Reading an antibody interface on ribonuclease H, mutant by mutant

Target, ribonuclease H from Cyanobacteriota (possibly a single domain): MNETTNELVENMPREQRVGQLRNLIETLHIADEVANKGYLITSSELADLMDINASAVTSRGDHWVWRNWVVSRVRREGNQSAIRFC

Starting antibody Fv: VH: QVQLPESGPRLVKPSETLSLTCSVSGESINSSSYAWTWIRQHPGKGLEWIGNIDHTGNTNYSPSLKTRLTISIDTSKNQFYLRLNSATAADTAVYYCARALILEYDDRKIPIGIDVWGQGTTVTVSS VL: DIVMTQSPLSLPVTPGEPASISCRSSQSVMSEYGVNFLDWYLQKPGQSPQLLIYLGKIRASGVPDRFSGSGSGTYFTLKISRVEAEDVGVYYCMQSFQTPSTFGQGTKVEIK

In silico complex, binder last:
């Protein structure tokens, strides 16, 4: 019954699970700061923040929802994009 | 600079088909970034959404007009079209073509903010 | 259909002063992720409408920062921090949460 988490996460020691939660919280704080300050970040920086491949970011449309934010491509520059959070 | 001029007959007789063309310039209509939209404004009144179409031909129609309404697209001509059958005096309005942003929401593509509008063309339905 | 109701319907303003327009929907236009499908448009005299704000709070490209949108769910506000003469016209809210998309009846802003 691993419907909400993968099996590896459920089998981890509590200290490792708390450490992963701290990393998540840090990621959410970064995203919130980017949104609140109106910073632009690159598509590769966004991929790093989300811990996914850059191709997963660049294959998205110009506006899409990630967690509590709308992620928008402001302009394209070759294989990179300038990204805004809202 | 993107422009969306509307064209078509200004006078339509009752029961005939209202047909308009939107000619998109300054960008390709063959893009997954946008939905192509028709809106109208009745004399002295507010705005009414008619429907939209994406570059693949997928449409959404106002339910009140759906049985009479066809929106189509020709990416090779960079144009999209409005056809409203069985016109009545209630169809008299200024018609706008417009470009809507697309939000990817889960697995769906939802037209949102209408960021570029044509200049509008007045269509009168009168005998 | 979701009915959008604007208030006031007429808003005389003095340049340099703030202005505020409200928009109420007959049912929520907010998704389960908290995204509000609510836009604001301005139609200046003799012109086509232009987008000011989308998704409740995001300013469209080229829109001055004196315009701001706020609100959630069923109640939304457009604010102009310092009205300029060029801001006159009819303001419309619109929801795109449910088909058909629907507009408010408009708020006419004019210099008194």
């Amino acid at each position: 019954m691993n419907e909400t988490t993968n099996e590896l996460v459920e089998n981890m020691p509590r200290e490792q699970r708390v450490g992963q939660l701290r990393n998540l919280i840090e990621t959410l704080h970064i995203a919130d700061e980017v949104a609140n300050k109106g910073y632009l970040i690159t598509s590769s920086e966004l991929a790093d923040l989300m811990d996914i491949n850059a191709s997963a970011v660049t294959s998205r449309g110009d506006h899409w929802v990630w967690r509590n934010w709308v992620v928008s491509r402001v302009r394209r520059e070759g294989n990179q994009s300038a990204i805004r959070f809202c | 600079q993107v422009q969306l001029p509307e064209s078509g007959p200004r006078l339509v007789k009752p029961s005939e088909t209202l047909s308009l063309t939107c000619s998109v310039s300054g960008e390709s209509i063959n893009s997954s970034s946008y939905a192509w939209t028709w809106i109208r404004q009745h004399p002295g009144k507010g705005l009414e959404w008619i429907g939209n179409i994406d570059h693949t031909g997928n449409t959404n129609y106002s339910p009140s007009l759906k049985t009479r309404l066809t929106i189509s697209i020709d990416t090779s001509k960079n144009q999209f079209y409005l056809r409203l059958n069985s016109a009545t005096a209630a169809d008299t309005a200024v018609y706008y073509c417009a470009r809507a942003l697309i939000l990817e929401y889960d697995d769906r593509k939802i037209p949102i903010g209408i960021d570029v509008w044509g200049q509008g063309t007045t269509v009168t339905v009168s005998s | 259909d979701i009915v959008m109701t604007q208030s006031p319907l007429s808003l005389p303003v003095t340049p340099g002063e703030p202005a505020s327009i409200s928009c109420r929907s007959s049912q929520s236009v907010m998704s389960e992720y908290g995204v509000n499908f609510l836009d604001w448009y301005l139609q200046k005299p003799g012109q086509s409408p232009q987008l000011l704000i989308y998704l409740g709070k995001i300013r469209a490209s080229g829109v001055p920062d004196r315009f701001s949108g706020s609100g959630s769910g069923t109640y939304f506000t457009l604010k102009i921090s310092r009205v300029e003469a060029e801001d006159v016209g009819v303001y419309y809210c619109m929801q795109s949460f449910q088909t058909p998309s629907t507009f408010g009846q408009g708020t006419k802003v004019e210099i008194k």

The site combines strand residues (His63 to Trp66, Trp69, Val70, Ser72, Cys86) with loop residues (Arg60 to Asp62, Arg67, Asn68). Target residues have no prefix; H: and L: mark the antibody's heavy and light chains, each numbered sequentially. Initially, CDR-H3 runs alongside His63 to Val65, with H:Glu104 pairing backbone to backbone and forming a salt bridge to Arg60.

All structures and binding outcomes here come from computation, not experiment. Each mutant is built on and compared with the reference, the best design so far.

1. L:Lys57Arg changes a CDR-L2 lysine that has no lasting contact with the target. Introduced into the binder, it leaves predicted affinity essentially unchanged. The arginine hydrogen-bonds to the Cys86 backbone, but an exposed bond competing with water may be worth little. The starting design remains the reference.

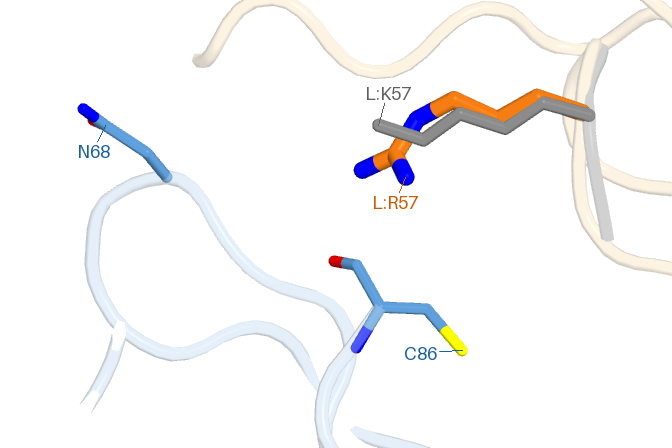
L:Lys57Arg near Asn68 and Cys86, with the old side chain gray, the new one orange and target residues blue. In every panel, a dashed line is a polar contact in that particular model; the discussion ignores those that don't recur across predictions.

2. H:Ser33Asn + L:Tyr54Trp replaces a CDR-H1 serine hydrogen-bonded to Asp62 and a framework tyrosine that grazes His63. From what the model says, the pair likely enhances binding. The asparagine rests against Asp62 and bonds to its backbone, the tryptophan packs against His63, and L:Val35 now reaches Val65. The broader ring plausibly covers the histidine better, though either substitution could be responsible. Both carry forward.

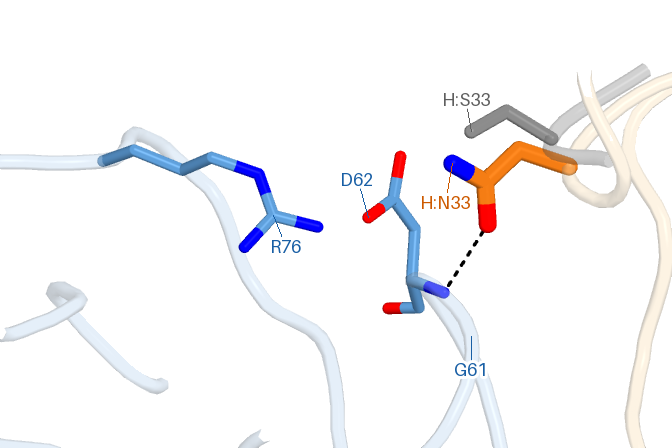
H:Ser33Asn with Gly61, Asp62 and Arg76.

3. H:Asn33Ser + H:Ile102Val + H:Glu104Ile alters the Asp62 contact, a CDR-H3 isoleucine brushing His63, and the glutamate that lies against Arg60 and Trp64 and bonds to the Gly61 backbone. Compared with the reference, this mutant shows a loss of predicted affinity. Serine bonds to Asp62 again and valine still brushes His63. H:Ile104 keeps the backbone pairing and Trp64 contact but loses Arg60 and Gly61. Removing an acid beside an arginine may be costly, as may undoing the asparagine.

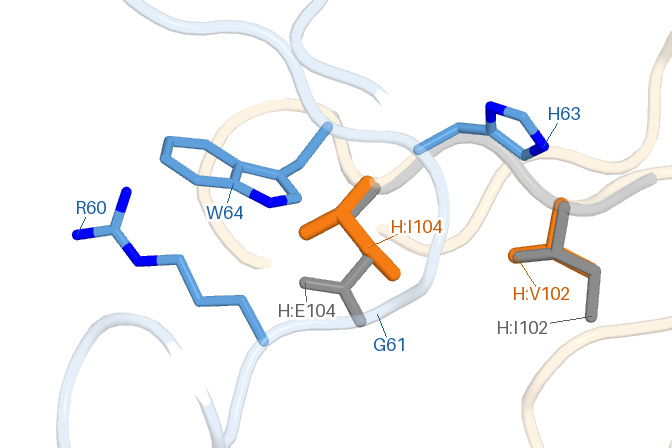
H:Glu104Ile and H:Ile102Val with Arg60, Gly61, His63 and Trp64.

4. H:Tyr105Asp swaps a CDR-H3 ring lying against Val65 for a short acid. Following this substitution, the modelled complex binds about as well as before. Aspartate still touches Val65, suggesting that the ring is dispensable. The reference keeps tyrosine.

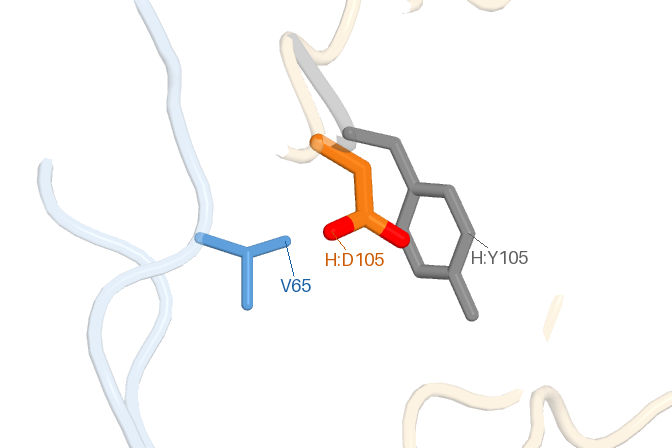
H:Tyr105Asp beside Val65.

5. H:Leu101Trp + H:Tyr105Ser changes two CDR-H3 residues, one skimming His63 and the other contacting Val65. Together they severely compromise predicted affinity. Yet contacts grow: tryptophan meets Asp62 and His63, serine retains Val65, H:Asn33 adds a bond to Asp62, and L:Tyr33 reaches Arg67 and Asn68. These don't explain the drop. Since position 105 tolerates aspartate, the bulky tryptophan is the likelier cause, though it isn't tested alone.

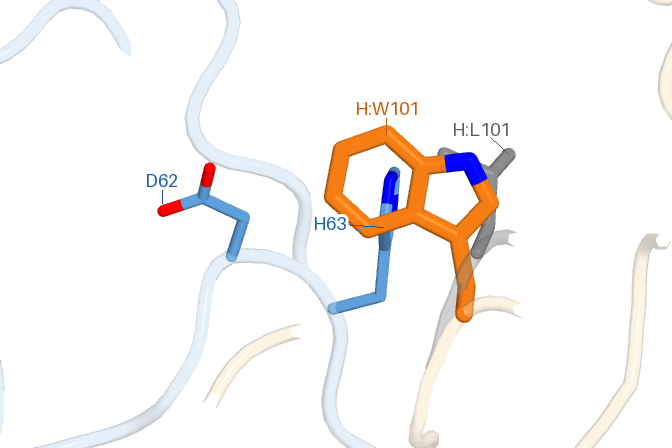
H:Leu101Trp with Asp62 and His63.

6. H:Leu103Tyr replaces the CDR-H3 leucine nestled against His63, Trp64 and Val65. The model says this likely diminishes binding sharply. The complex can't be placed reliably, so the new contacts are unknown. A long, rigid ring may not fit where the branched leucine sits.

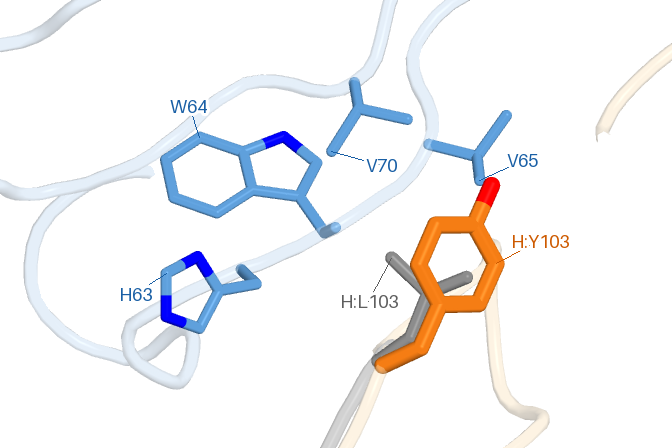
H:Leu103Tyr laid onto the reference pose, with His63, Trp64, Val65 and Val70.

7. H:Leu103Gly removes that same side chain from His63, Trp64 and Val65. Against the reference, the mutant loses predicted affinity. Glycine only grazes His63. Elsewhere, H:Ile112 meets His63, L:Tyr33 meets Arg67 and H:Asn33 adds a bond to Asp62, but these apparently can't replace leucine's nonpolar packing. Glycine may also loosen the loop.

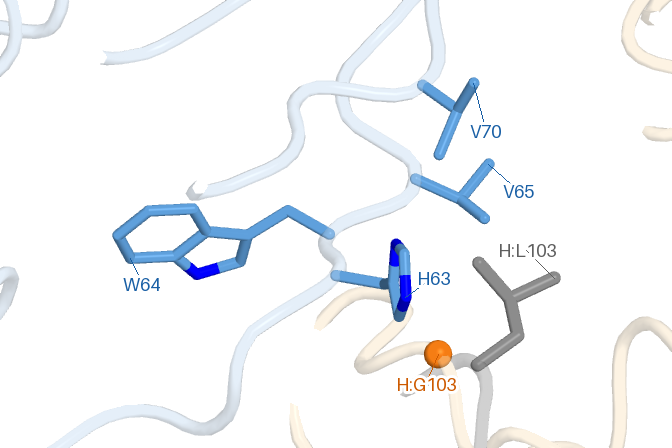
H:Leu103Gly with His63, Trp64, Val65 and Val70.

8. H:Leu103Phe + H:Glu104Leu changes both the leucine on His63 to Val65 and the glutamate reaching Arg60 and Gly61. With these substitutions, the complex shows greatly impaired binding in the model. No trustworthy pose emerges. The result echoes tyrosine at 103, hinting that rings fit poorly, but the missing glutamate could also contribute.

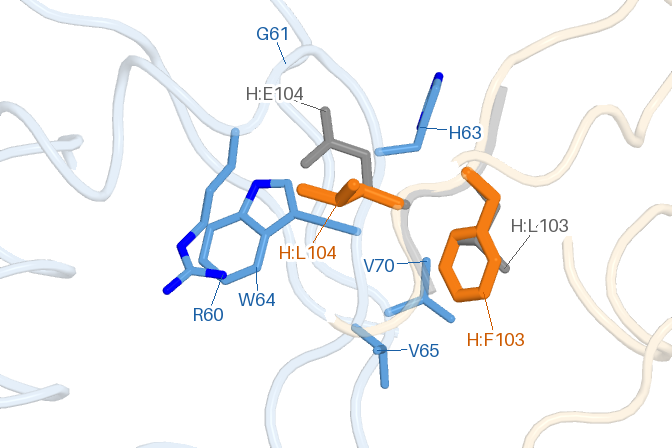
H:Leu103Phe and H:Glu104Leu with Arg60, Gly61, His63, Trp64, Val65 and Val70.

9. L:Val35Ile lengthens a CDR-L1 side chain that rests on Val65. Introduced into the binder, it improves predicted affinity. Isoleucine keeps that contact, L:Tyr33 joins it on Val65, and H:Asn33 gains a bond to Asp62. The extra carbon probably fills space against the nonpolar valine. This mutant becomes the reference.

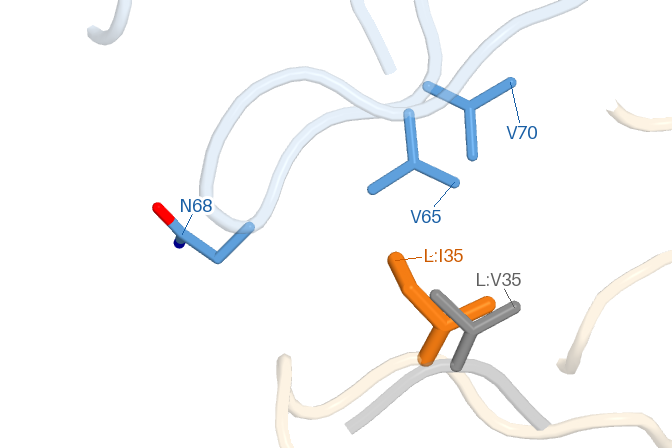
L:Val35Ile with Val65, Asn68 and Val70.

10. L:Trp54Gln puts a flexible amide in place of the framework ring covering His63. Going by the model, this likely weakens binding a great deal. Glutamine makes no persistent contact, and packing also disappears between H:Glu104 and Arg60, L:Ile35 and Val65, and L:Ile58 and Val70. The ring seems both to cover the histidine and to steady the surrounding interface.

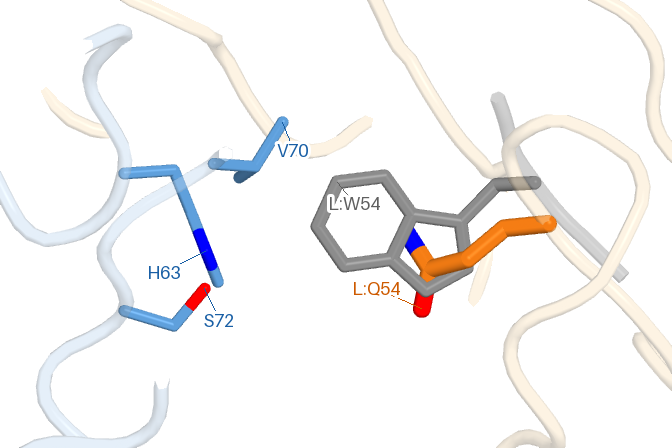
L:Trp54Gln with His63, Val70 and Ser72.

11. H:Asn33His + L:Ile35Asn replaces the asparagine bonded to Asp62 and its backbone, plus the isoleucine on Val65. Relative to the reference, computed affinity falls. Histidine touches Asp62 without hydrogen bonds, the new asparagine only skims Val65 and Val70, and H:Glu104 stops packing against Arg60. Lost bonds and a polar group facing two valines are both plausible costs, and this mutant can't separate them.

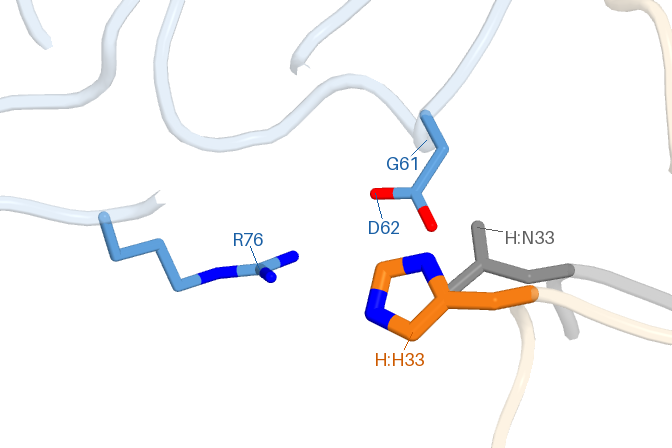
H:Asn33His with Gly61, Asp62 and Arg76.

12. L:Leu55Gly strips away a CDR-L2 side chain leaning on Val70. Afterward, the complex shows roughly unchanged predicted binding. Glycine loses that contact and L:Tyr33 leaves Val65, so both interactions appear expendable. Leucine stays in the reference.

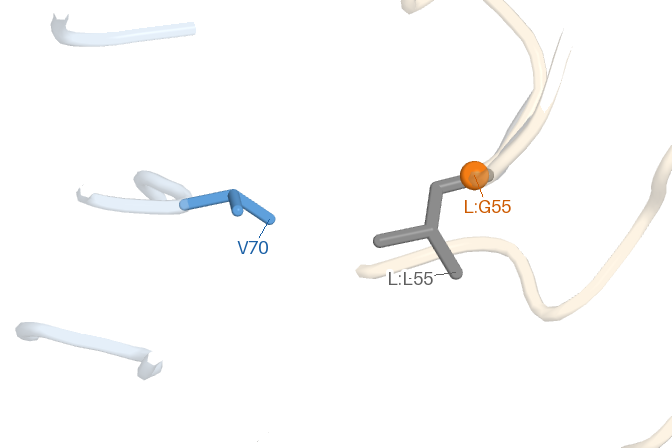
L:Leu55Gly beside Val70.

13. H:Ile102Val, now alone, trims the CDR-H3 residue brushing His63. Predicted affinity is conserved. Valine touches the histidine just as lightly, which suggests that mutant 3 suffers from its changes at 33 or 104. The reference is unchanged.

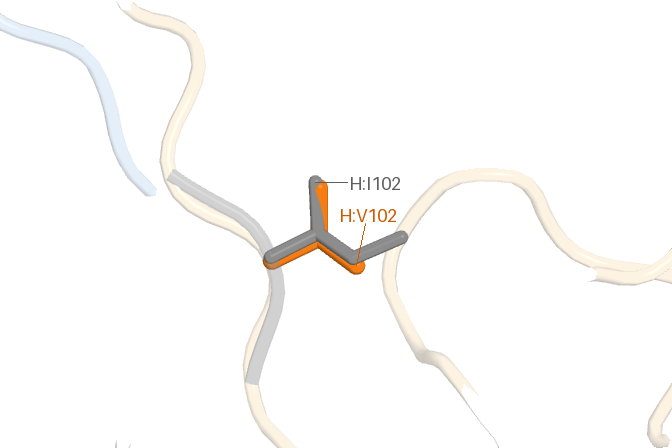
H:Ile102Val, with no target residue close enough to draw.

14. H:Leu101Asn makes a residue polar that, in the current reference, packs against His63. From what the model says, this likely has little effect on binding. Asparagine keeps the contact, although the H:Glu104 packing on Arg60 and the L:Tyr33 packing on Val65 lapse. Modest size may matter more here than hydrophobicity. Leucine is retained.

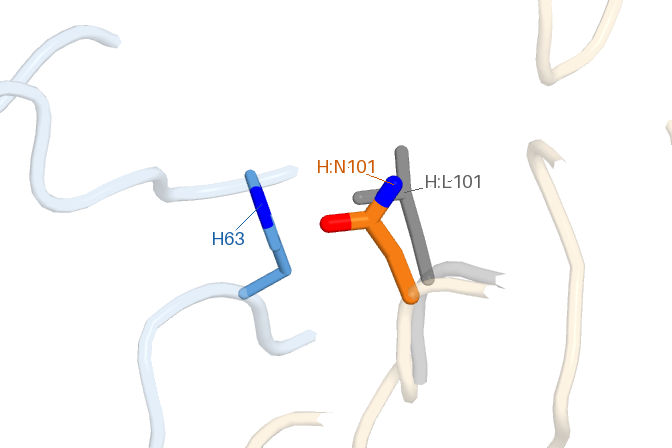
H:Leu101Asn beside His63.

15. H:Ser31Asn + L:Tyr33Arg + L:Ile58Pro changes a CDR-H1 serine with no stable target contact, the CDR-L1 tyrosine on Val65, and a CDR-L2 isoleucine touching Val70 and Cys86. Compared with the reference, the mutant gains predicted affinity. H:Asn31 stays out of contact, L:Arg33 bonds to Asn68 through its own backbone, and proline keeps only Cys86. L:Ile35 extends to Val70, while H:Asn33 loses one bond to Asp62 and H:Glu104 its packing on Arg60. The light-chain loops may settle more favorably, but no single substitution can be credited. All three are kept.

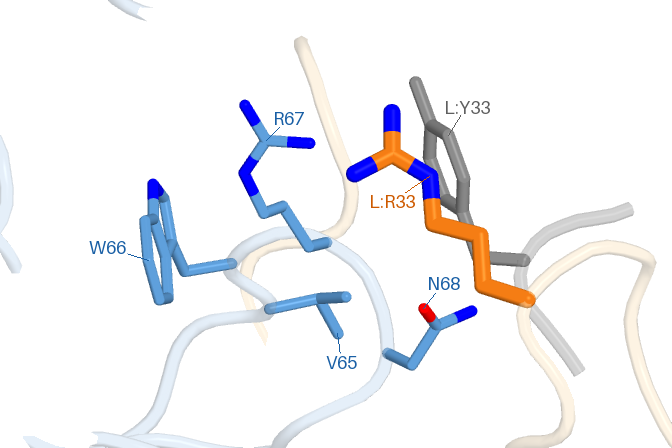
L:Tyr33Arg with Val65, Trp66, Arg67 and Asn68.

Mutant 15 is the best overall, with a confidently modelled interface and far better predicted binding than the start. It carries H:Ser31Asn + H:Ser33Asn + L:Tyr33Arg + L:Val35Ile + L:Tyr54Trp + L:Ile58Pro.

Final sequence: VH: QVQLPESGPRLVKPSETLSLTCSVSGESINNSNYAWTWIRQHPGKGLEWIGNIDHTGNTNYSPSLKTRLTISIDTSKNQFYLRLNSATAADTAVYYCARALILEYDDRKIPIGIDVWGQGTTVTVSS VL: DIVMTQSPLSLPVTPGEPASISCRSSQSVMSERGINFLDWYLQKPGQSPQLLIWLGKPRASGVPDRFSGSGSGTYFTLKISRVEAEDVGVYYCMQSFQTPSTFGQGTKVEIK

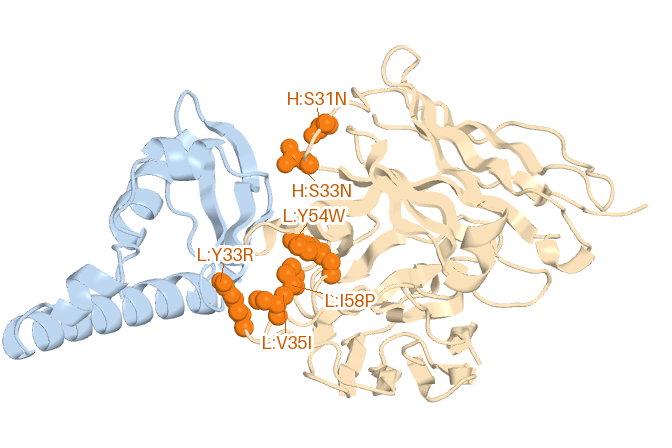
The final complex, target pale blue and binder pale orange, with side chains that differ from the start as orange spheres.

So what does this target want? The predictions favor close packing around His63, Trp64, Val65 and Val70: leucine at H:103, a large aromatic such as tryptophan at L:54, and isoleucine at L:35. They also favor keeping H:Glu104, whose backbone pairs with His63 and Val65 while its side chain reaches Gly61 and, in the final model, forms a salt bridge with Arg60. Asparagine at H:33 appears to suit Asp62. The evidence for these two polar residues comes only from combined mutants, as does that for L:Arg33 and L:Pro58.

H:102, H:105, L:55 and L:57 tolerate the single substitutions tried, and H:101 accepts asparagine. The predictions argue against rings or glycine at H:103 and glutamine at L:54, and more tentatively against tryptophan at H:101, nonpolar replacements at H:104 and a polar residue at L:35.